# Nanobody mutations at a PilZ domain-containing protein

An arginine set between two glycines on a strand marked the modelled binding site of the target, a PilZ domain-containing protein from the Terrabacteria group. All structures and binding outcomes here were computed predictions, not measurements.

Target: MHHPTPAYAVPFTIDRSLAPRRYDLVNVGDEPVDGLTLTHLGNGYCPPLAVRRLEPGRGLSIAVFGADPEDTGVVVVRWRRPDRSEYLWRMSLVGDGRAA

Starting nanobody: QVQLVESGGGLVQAGGSLRLSCAASGFTVSDYSIAWFRRAPGKEREFVAAISGGGGFTFYTDSVKGRFTISRDHAKNTVSLQMNSLRPEDTAVYYCAASSGLGIHESTEFYDYWGQGTRVTVSA

This is the structural model for those sequences.
């Protein structure tokens, strides 16, 4: 018997309600993530962030200094699931402006 | 204007229960992240529990997990903290706080609006 493993959806959303002053990466999944790191790519400066664990519903604040509001760039998000599998995701801080 | 008013504090013996309520005006509680913080005499405010905006995720500090429950009541536009199995170390002034962001944060700096607090005293 062979059943494909269900695809794993990225468990984050970016809350842009306070953009461009800050963005909030929110865990909207049903499980914690471990070893979470964020690295910014783009114009301006965003201090690298690392947290050991981000629980469901928790936010992680992201600030980008010295960039135009429409050009705050991309973050590379790395994390582990509880089963220790590792993931990498590139996320644009600049969205299409649509609310969820 | 946004306002938060806490109620339900009082004196209770260890092992007892209290239910705190945070009444909001000027906004809909489901659109905001709402947190309870507490301040014991001589200490800084510390995070107790929160409920996220929109999705209703909850998060608790380790010392209250299993004893405290945060919930929203949309009809009354309130957030409640049910506190069971109270201990003397739970004695503090409890504050309700709100942020327009969706995520739960444990630091006071992420919350824009604060109530005046309600006192909880747990006797041995």

Numbering ran sequentially along each chain, without an antibody scheme. The binder's CDR3 loop lay against target Gly57, Arg58 and Gly59, while CDR2 met the target around Val28 and Glu55 to Arg58.

## Ile104 to His

After Ile104 was changed to His, the binder was predicted to bind far more loosely. In CDR3, Ile104 had packed against target Gly57 and Arg58 and formed backbone hydrogen bonds with Gly57 and Gly59. The mutant had no reliable pose, suggesting that this backbone pairing depended on the side chain.

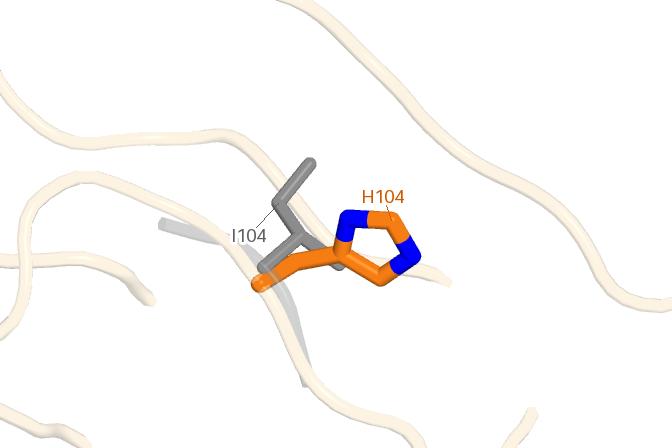
Ile104 to His, old side chain gray and new orange, with no target residue (blue in other close-ups) near enough to draw. Dashes in these pictures mark polar contacts in a single prediction; the description keeps to bonds found in a majority of the models.

## Leu102 to Val and Gly103 to Tyr

With Val replacing Leu102 and Tyr replacing Gly103, predicted binding fell steeply. The Leu102 backbone had hydrogen-bonded to target Asp15, while Gly103 grazed target Asp24, Val26 and Gly57 to Gly59. No convincing complex emerged, and neither mutation could be blamed alone.

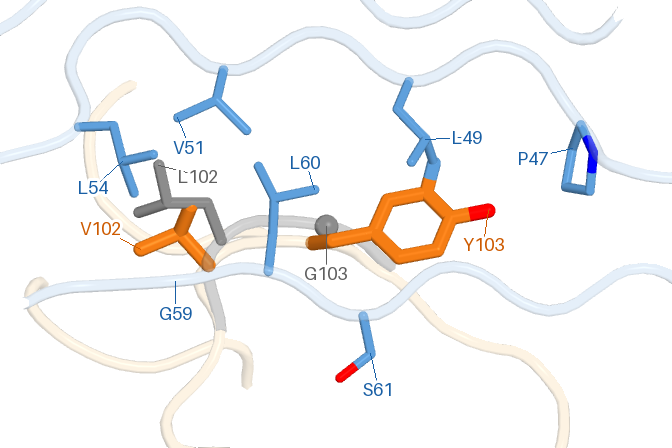
Leu102 to Val and Gly103 to Tyr, with target Leu49, Val51 and Leu60.

## Phe59 to Met

In modelled binding, Phe59 to Met made the binder far inferior to the running best. The CDR2 ring had rested on target Glu55 and Arg58. Why another hydrophobic residue left no dependable pose was unclear from those contacts.

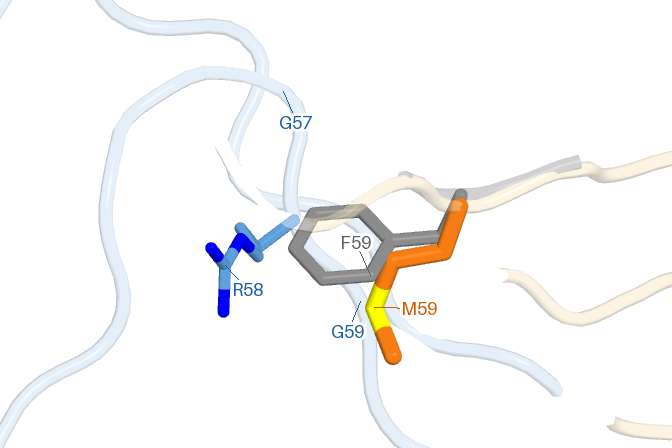
Phe59 to Met, with target Gly57, Arg58 and Gly59.

## Gly103 to Asp

For the binder carrying Gly103 to Asp, predicted association was strongly disfavored. Glycine had lain close to the target, and the mutant could not be placed reliably. Aspartate may have crowded the site or repelled target Asp24.

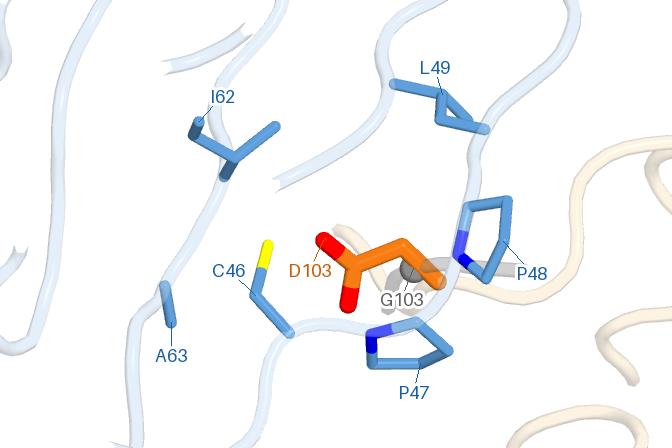
Gly103 to Asp, with target Pro47, Leu49 and Ile62.

## Ser99 to Arg

The Ser99 to Arg mutant was modelled as a stronger binder and became the running best. Serine had made no steady contact from CDR3, whereas the long, positive arginine reached target Asp24 in a salt bridge, the likely source of the gain. Binder Leu102 and His105 also gained packing against target Val26 and Ser61, respectively. Binder Ile104 lost a backbone hydrogen bond to target Arg58, and Phe110 its packing against target Arg22.

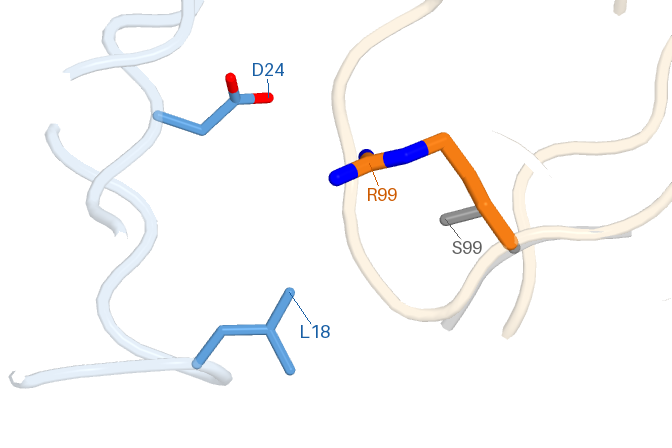
Ser99 to Arg, with target Leu18 and Asp24.

## Arg99 to Ser and Ile104 to Phe

After Arg99 to Ser and Ile104 to Phe, the binder was expected to hold much more loosely. The arginine that bridged to target Asp24 was gone, and no credible pose remained. Since the starting design had docked with Ser99, the bulky Phe104 probably contributed.

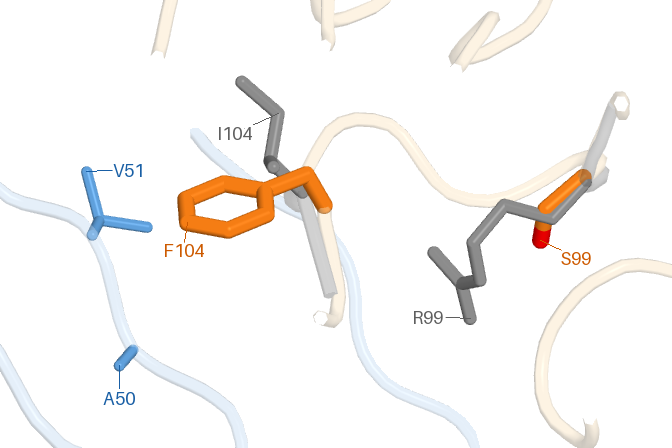
Arg99 to Ser and Ile104 to Phe, with target Ala50 and Val51.

## Phe110 to Ala

With Phe110 to Ala in place, computed binding dropped sharply. The CDR3 ring had leaned against target Ser61, and the mutant found no settled position. A methyl group was perhaps too small to supply that packing or support the loop.

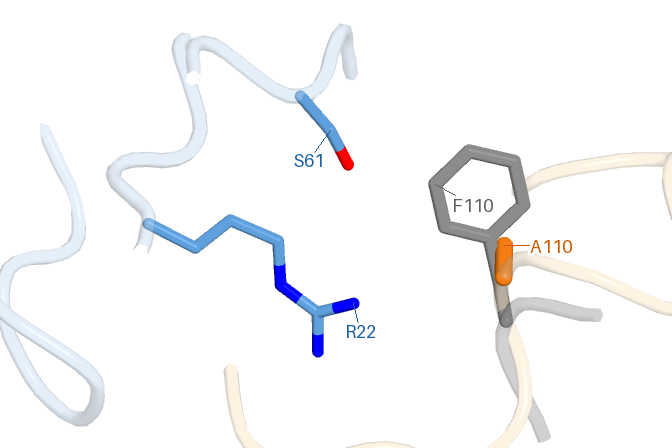
Phe110 to Ala, with target Arg22 and Ser61.

## Ser100 to Arg and Gly103 to Gln

Together, Ser100 to Arg and Gly103 to Gln made predicted binding far poorer than the running best's. Ser100 had only brushed target Ser17, and Gly103 the strand around target Arg58. The mutant's pose was uncertain; crowding at binder position 103 was plausible but not isolated.

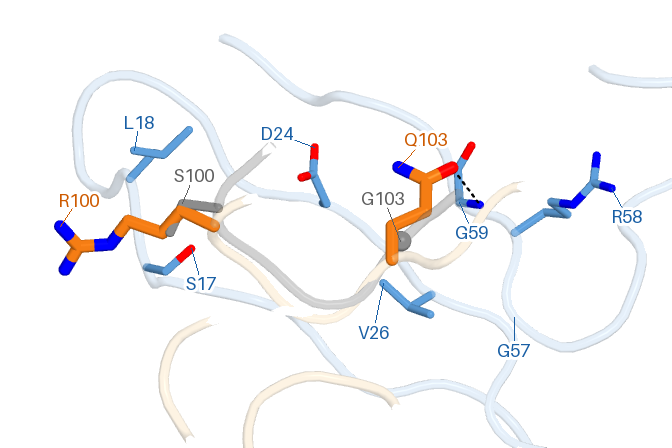
Ser100 to Arg and Gly103 to Gln, with target Ser17, Asp24 and Val26.

## Arg99 to His

For the Arg99 to His mutant, computed association was disfavored relative to the running best. The salt bridge gave way to glancing contact with target Leu18 and Asp24, and binder His105 lost packing against target Leu60 and Ser61. Histidine, shorter and mostly neutral, apparently could not replace arginine's reach and charge.

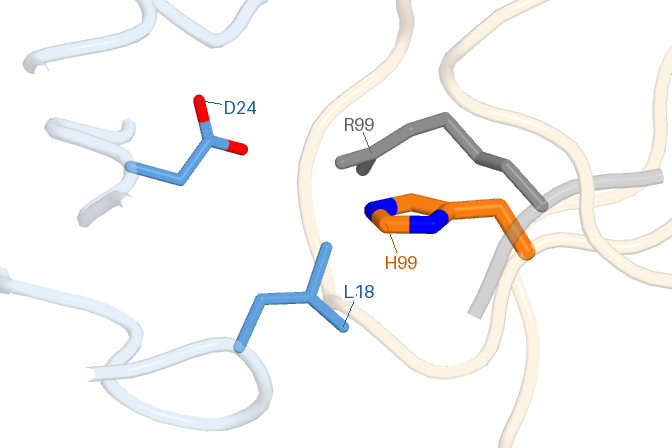
Arg99 to His, with target Leu18 and Asp24.

## Phe57 to Leu and Phe59 to His

The mutant combining Phe57 to Leu and Phe59 to His was modelled as a much weaker binder. Phe57 had covered target Val28, Pro56 and Gly57, and Phe59 target Glu55 and Arg58. No trustworthy pose survived, and the two effects could not be separated.

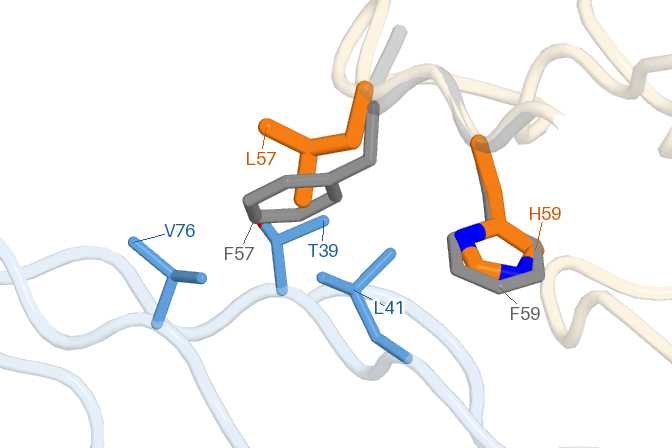
Phe57 to Leu and Phe59 to His, with target Thr39, Leu41 and Val76.

## Phe57 to Asn and Ser100 to Arg

After Phe57 to Asn and Ser100 to Arg, the binder was predicted to bind more tightly, and both were carried forward. Asn57 kept the packing against target Pro56 and Gly57 but not Val28. Arg100, like serine, only skimmed target Ser17, and binder Glu106 lost packing against target Arg58. These contacts did not explain the gain, and neither mutation could take sole credit. Tolerance of Arg100 here did point to Gln103 as the earlier problem.

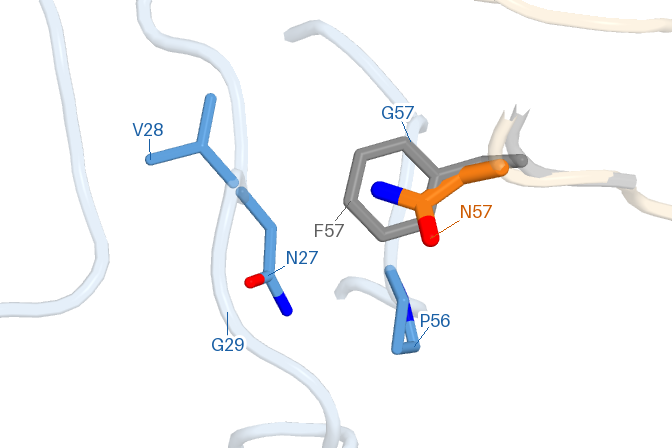
Phe57 to Asn, with target Val28, Pro56 and Gly57.

## Leu102 to Lys and Gly103 to Leu

With Leu102 changed to Lys and Gly103 to Leu, predicted binding plunged. Leu102 had touched target Val26 and hydrogen-bonded through its backbone to target Asp15; the mutant lacked a clear pose. Lost room at binder position 103 again offered an explanation, though lysine's charge might also have mattered.

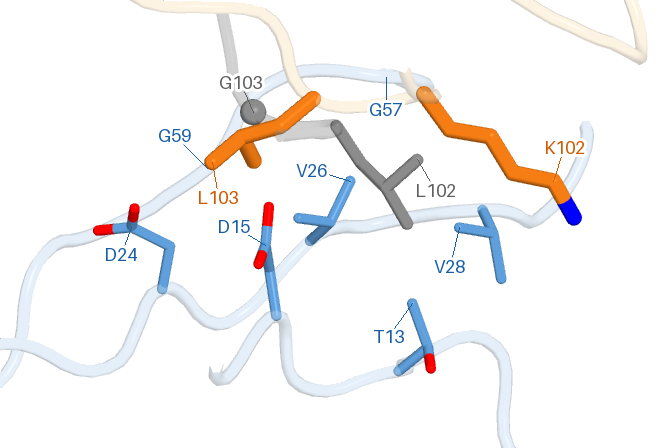
Leu102 to Lys and Gly103 to Leu, with target Asp15, Asp24 and Val26.

## Ile104 to Glu

In expected binding, Ile104 to Glu left the mutant far behind the running best. Isoleucine's pairing with target Gly57 and Gly59 gave way to an undefined arrangement. A charged, flexible side chain presumably suited this strand less than a branched hydrophobic one.

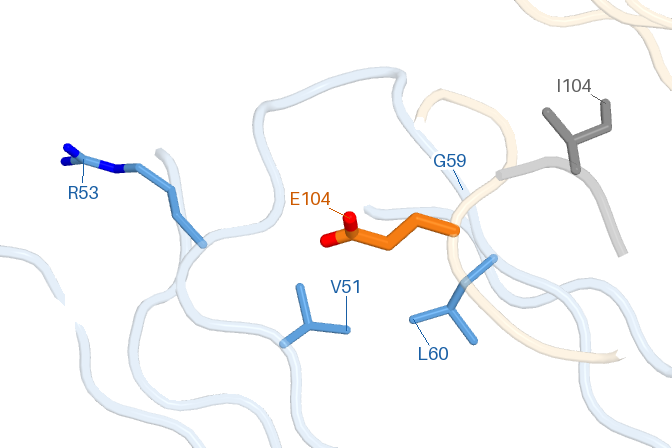
Ile104 to Glu, with target Val51, Arg53, Gly59 and Leu60.

## Phe59 to Thr

For the binder carrying Phe59 to Thr, modelled association was less favorable. Threonine lost the packing against target Glu55 and scarcely reached Arg58. New packing of binder Arg99 against target Leu18, and binder Glu106 against target Arg58, apparently did not compensate.

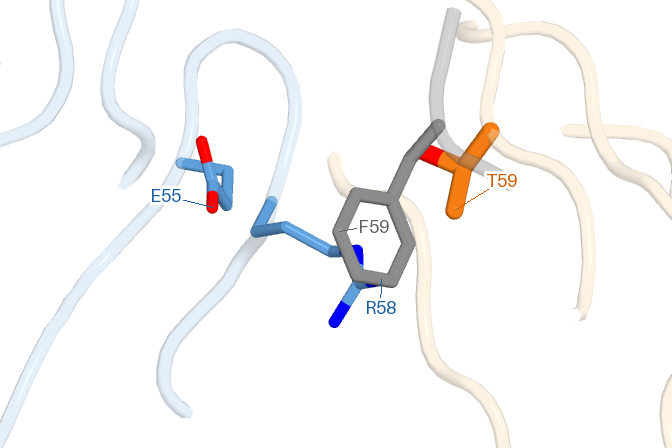
Phe59 to Thr, with target Glu55 and Arg58.

## Asn57 to Tyr

The Asn57 to Tyr mutant was computed to be a stronger binder and became the running best. Tyrosine kept contact with target Pro56 and Gly57, regained Val28, and hydrogen-bonded to the backbone of Val28 and Gly29. A ring with a polar tip probably suited this mixture of nonpolar surface and available backbone. Binder Arg99 also gained a hydrogen bond to target Ser61, and Glu106 again packed against target Arg58.

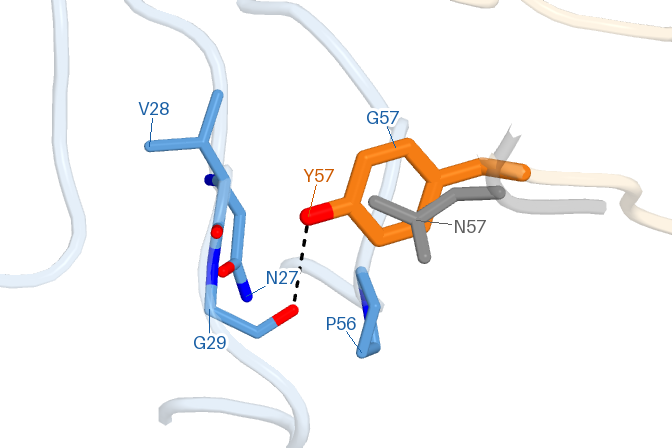
Asn57 to Tyr, with target Val28, Gly29, Pro56 and Gly57.

## Phe59 to Leu

After Phe59 to Leu, the binder was predicted to bind about as before, so Phe59 stayed. Leucine still met target Glu55, but it and binder Ile104 and Glu106 lacked packing against target Arg58. A new salt bridge from binder Asp112 to target Arg21 may have offset this.

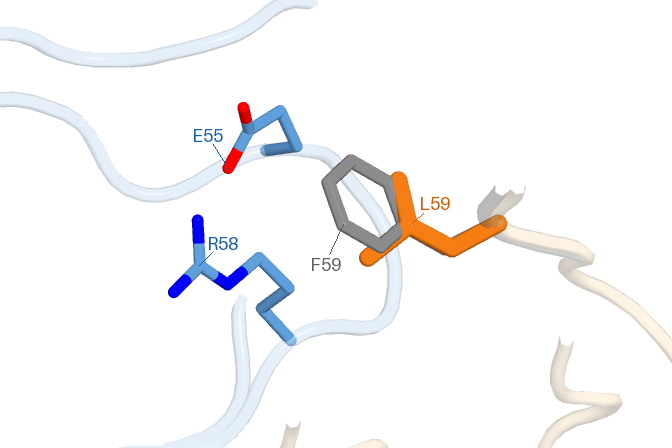
Phe59 to Leu, with target Glu55 and Arg58.

## Ile104 to Gln

With Ile104 to Gln in place, predicted binding fell heavily. Isoleucine had paired with target Gly57 and Gly59, but the mutant had no well-defined position. Since neutral glutamine also fared badly, the loss of isoleucine's branched, nonpolar shape seemed a better explanation than charge alone.

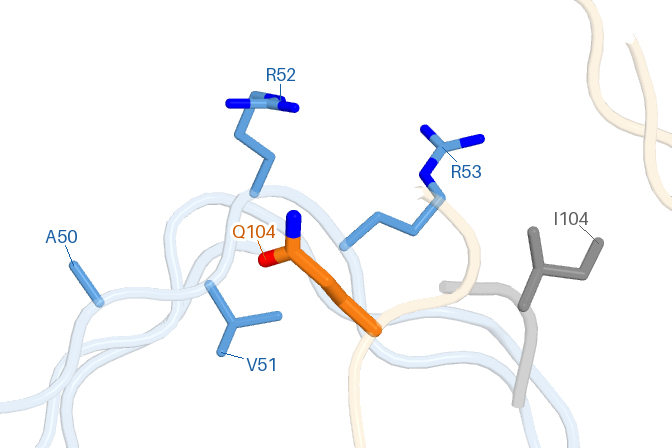
Ile104 to Gln, with target Ala50, Val51, Arg52 and Arg53.

## Phe59 to Asp and Glu106 to Asp

In computed binding, changing both Phe59 and Glu106 to Asp left the binder on par with the running best, and neither mutation was kept. Asp59 exchanged the ring's packing for a salt bridge to target Arg58, while Asp106 preserved glutamate's packing and salt bridge there. Charge pairing seemingly substituted for lost surface contact.

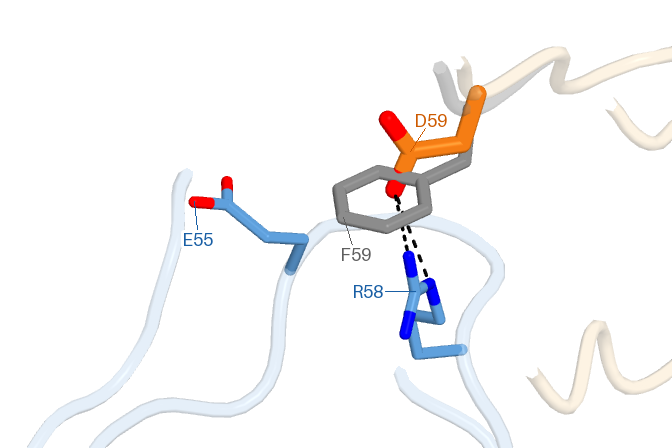
Phe59 to Asp, with target Glu55 and Arg58.

## What the predictions favored

The overall best carried Tyr57, Arg99 and Arg100, and was predicted to bind far better than the start, with a confidently modelled interface.

Final nanobody: QVQLVESGGGLVQAGGSLRLSCAASGFTVSDYSIAWFRRAPGKEREFVAAISGGGGYTFYTDSVKGRFTISRDHAKNTVSLQMNSLRPEDTAVYYCAARRGLGIHESTEFYDYWGQGTRVTVSA

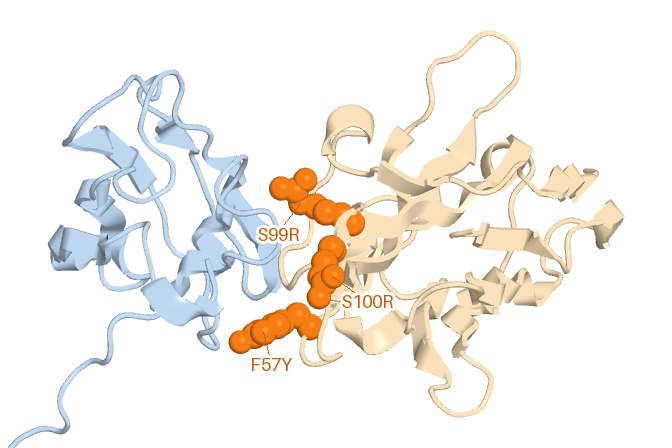
The final complex, target pale blue and binder pale orange, with binder Tyr57, Arg99 and Arg100 as orange spheres.

In CDR3, the predictions favored tiny Gly103 beside branched, hydrophobic Ile104, whose backbone paired with target Gly57 and Gly59. Long, positive Arg99 bridged to target Asp24, despite lying near the like charge of target Arg22. An acidic residue at binder position 106 met target Arg58, and aromatic Phe110 covered target Ser61. Binder Leu102, His105 and Arg100 added contacts, but none was tested alone.

In CDR2, position 57 did best with tyrosine's ring and hydroxyl. Position 59 accepted Phe or Leu for packing, or Asp alongside Asp106 for charge pairing.

The predictions argued against replacing binder Gly103 or Ile104, shortening Arg99, trimming Phe110 to Ala, and placing Met or Thr at binder position 59.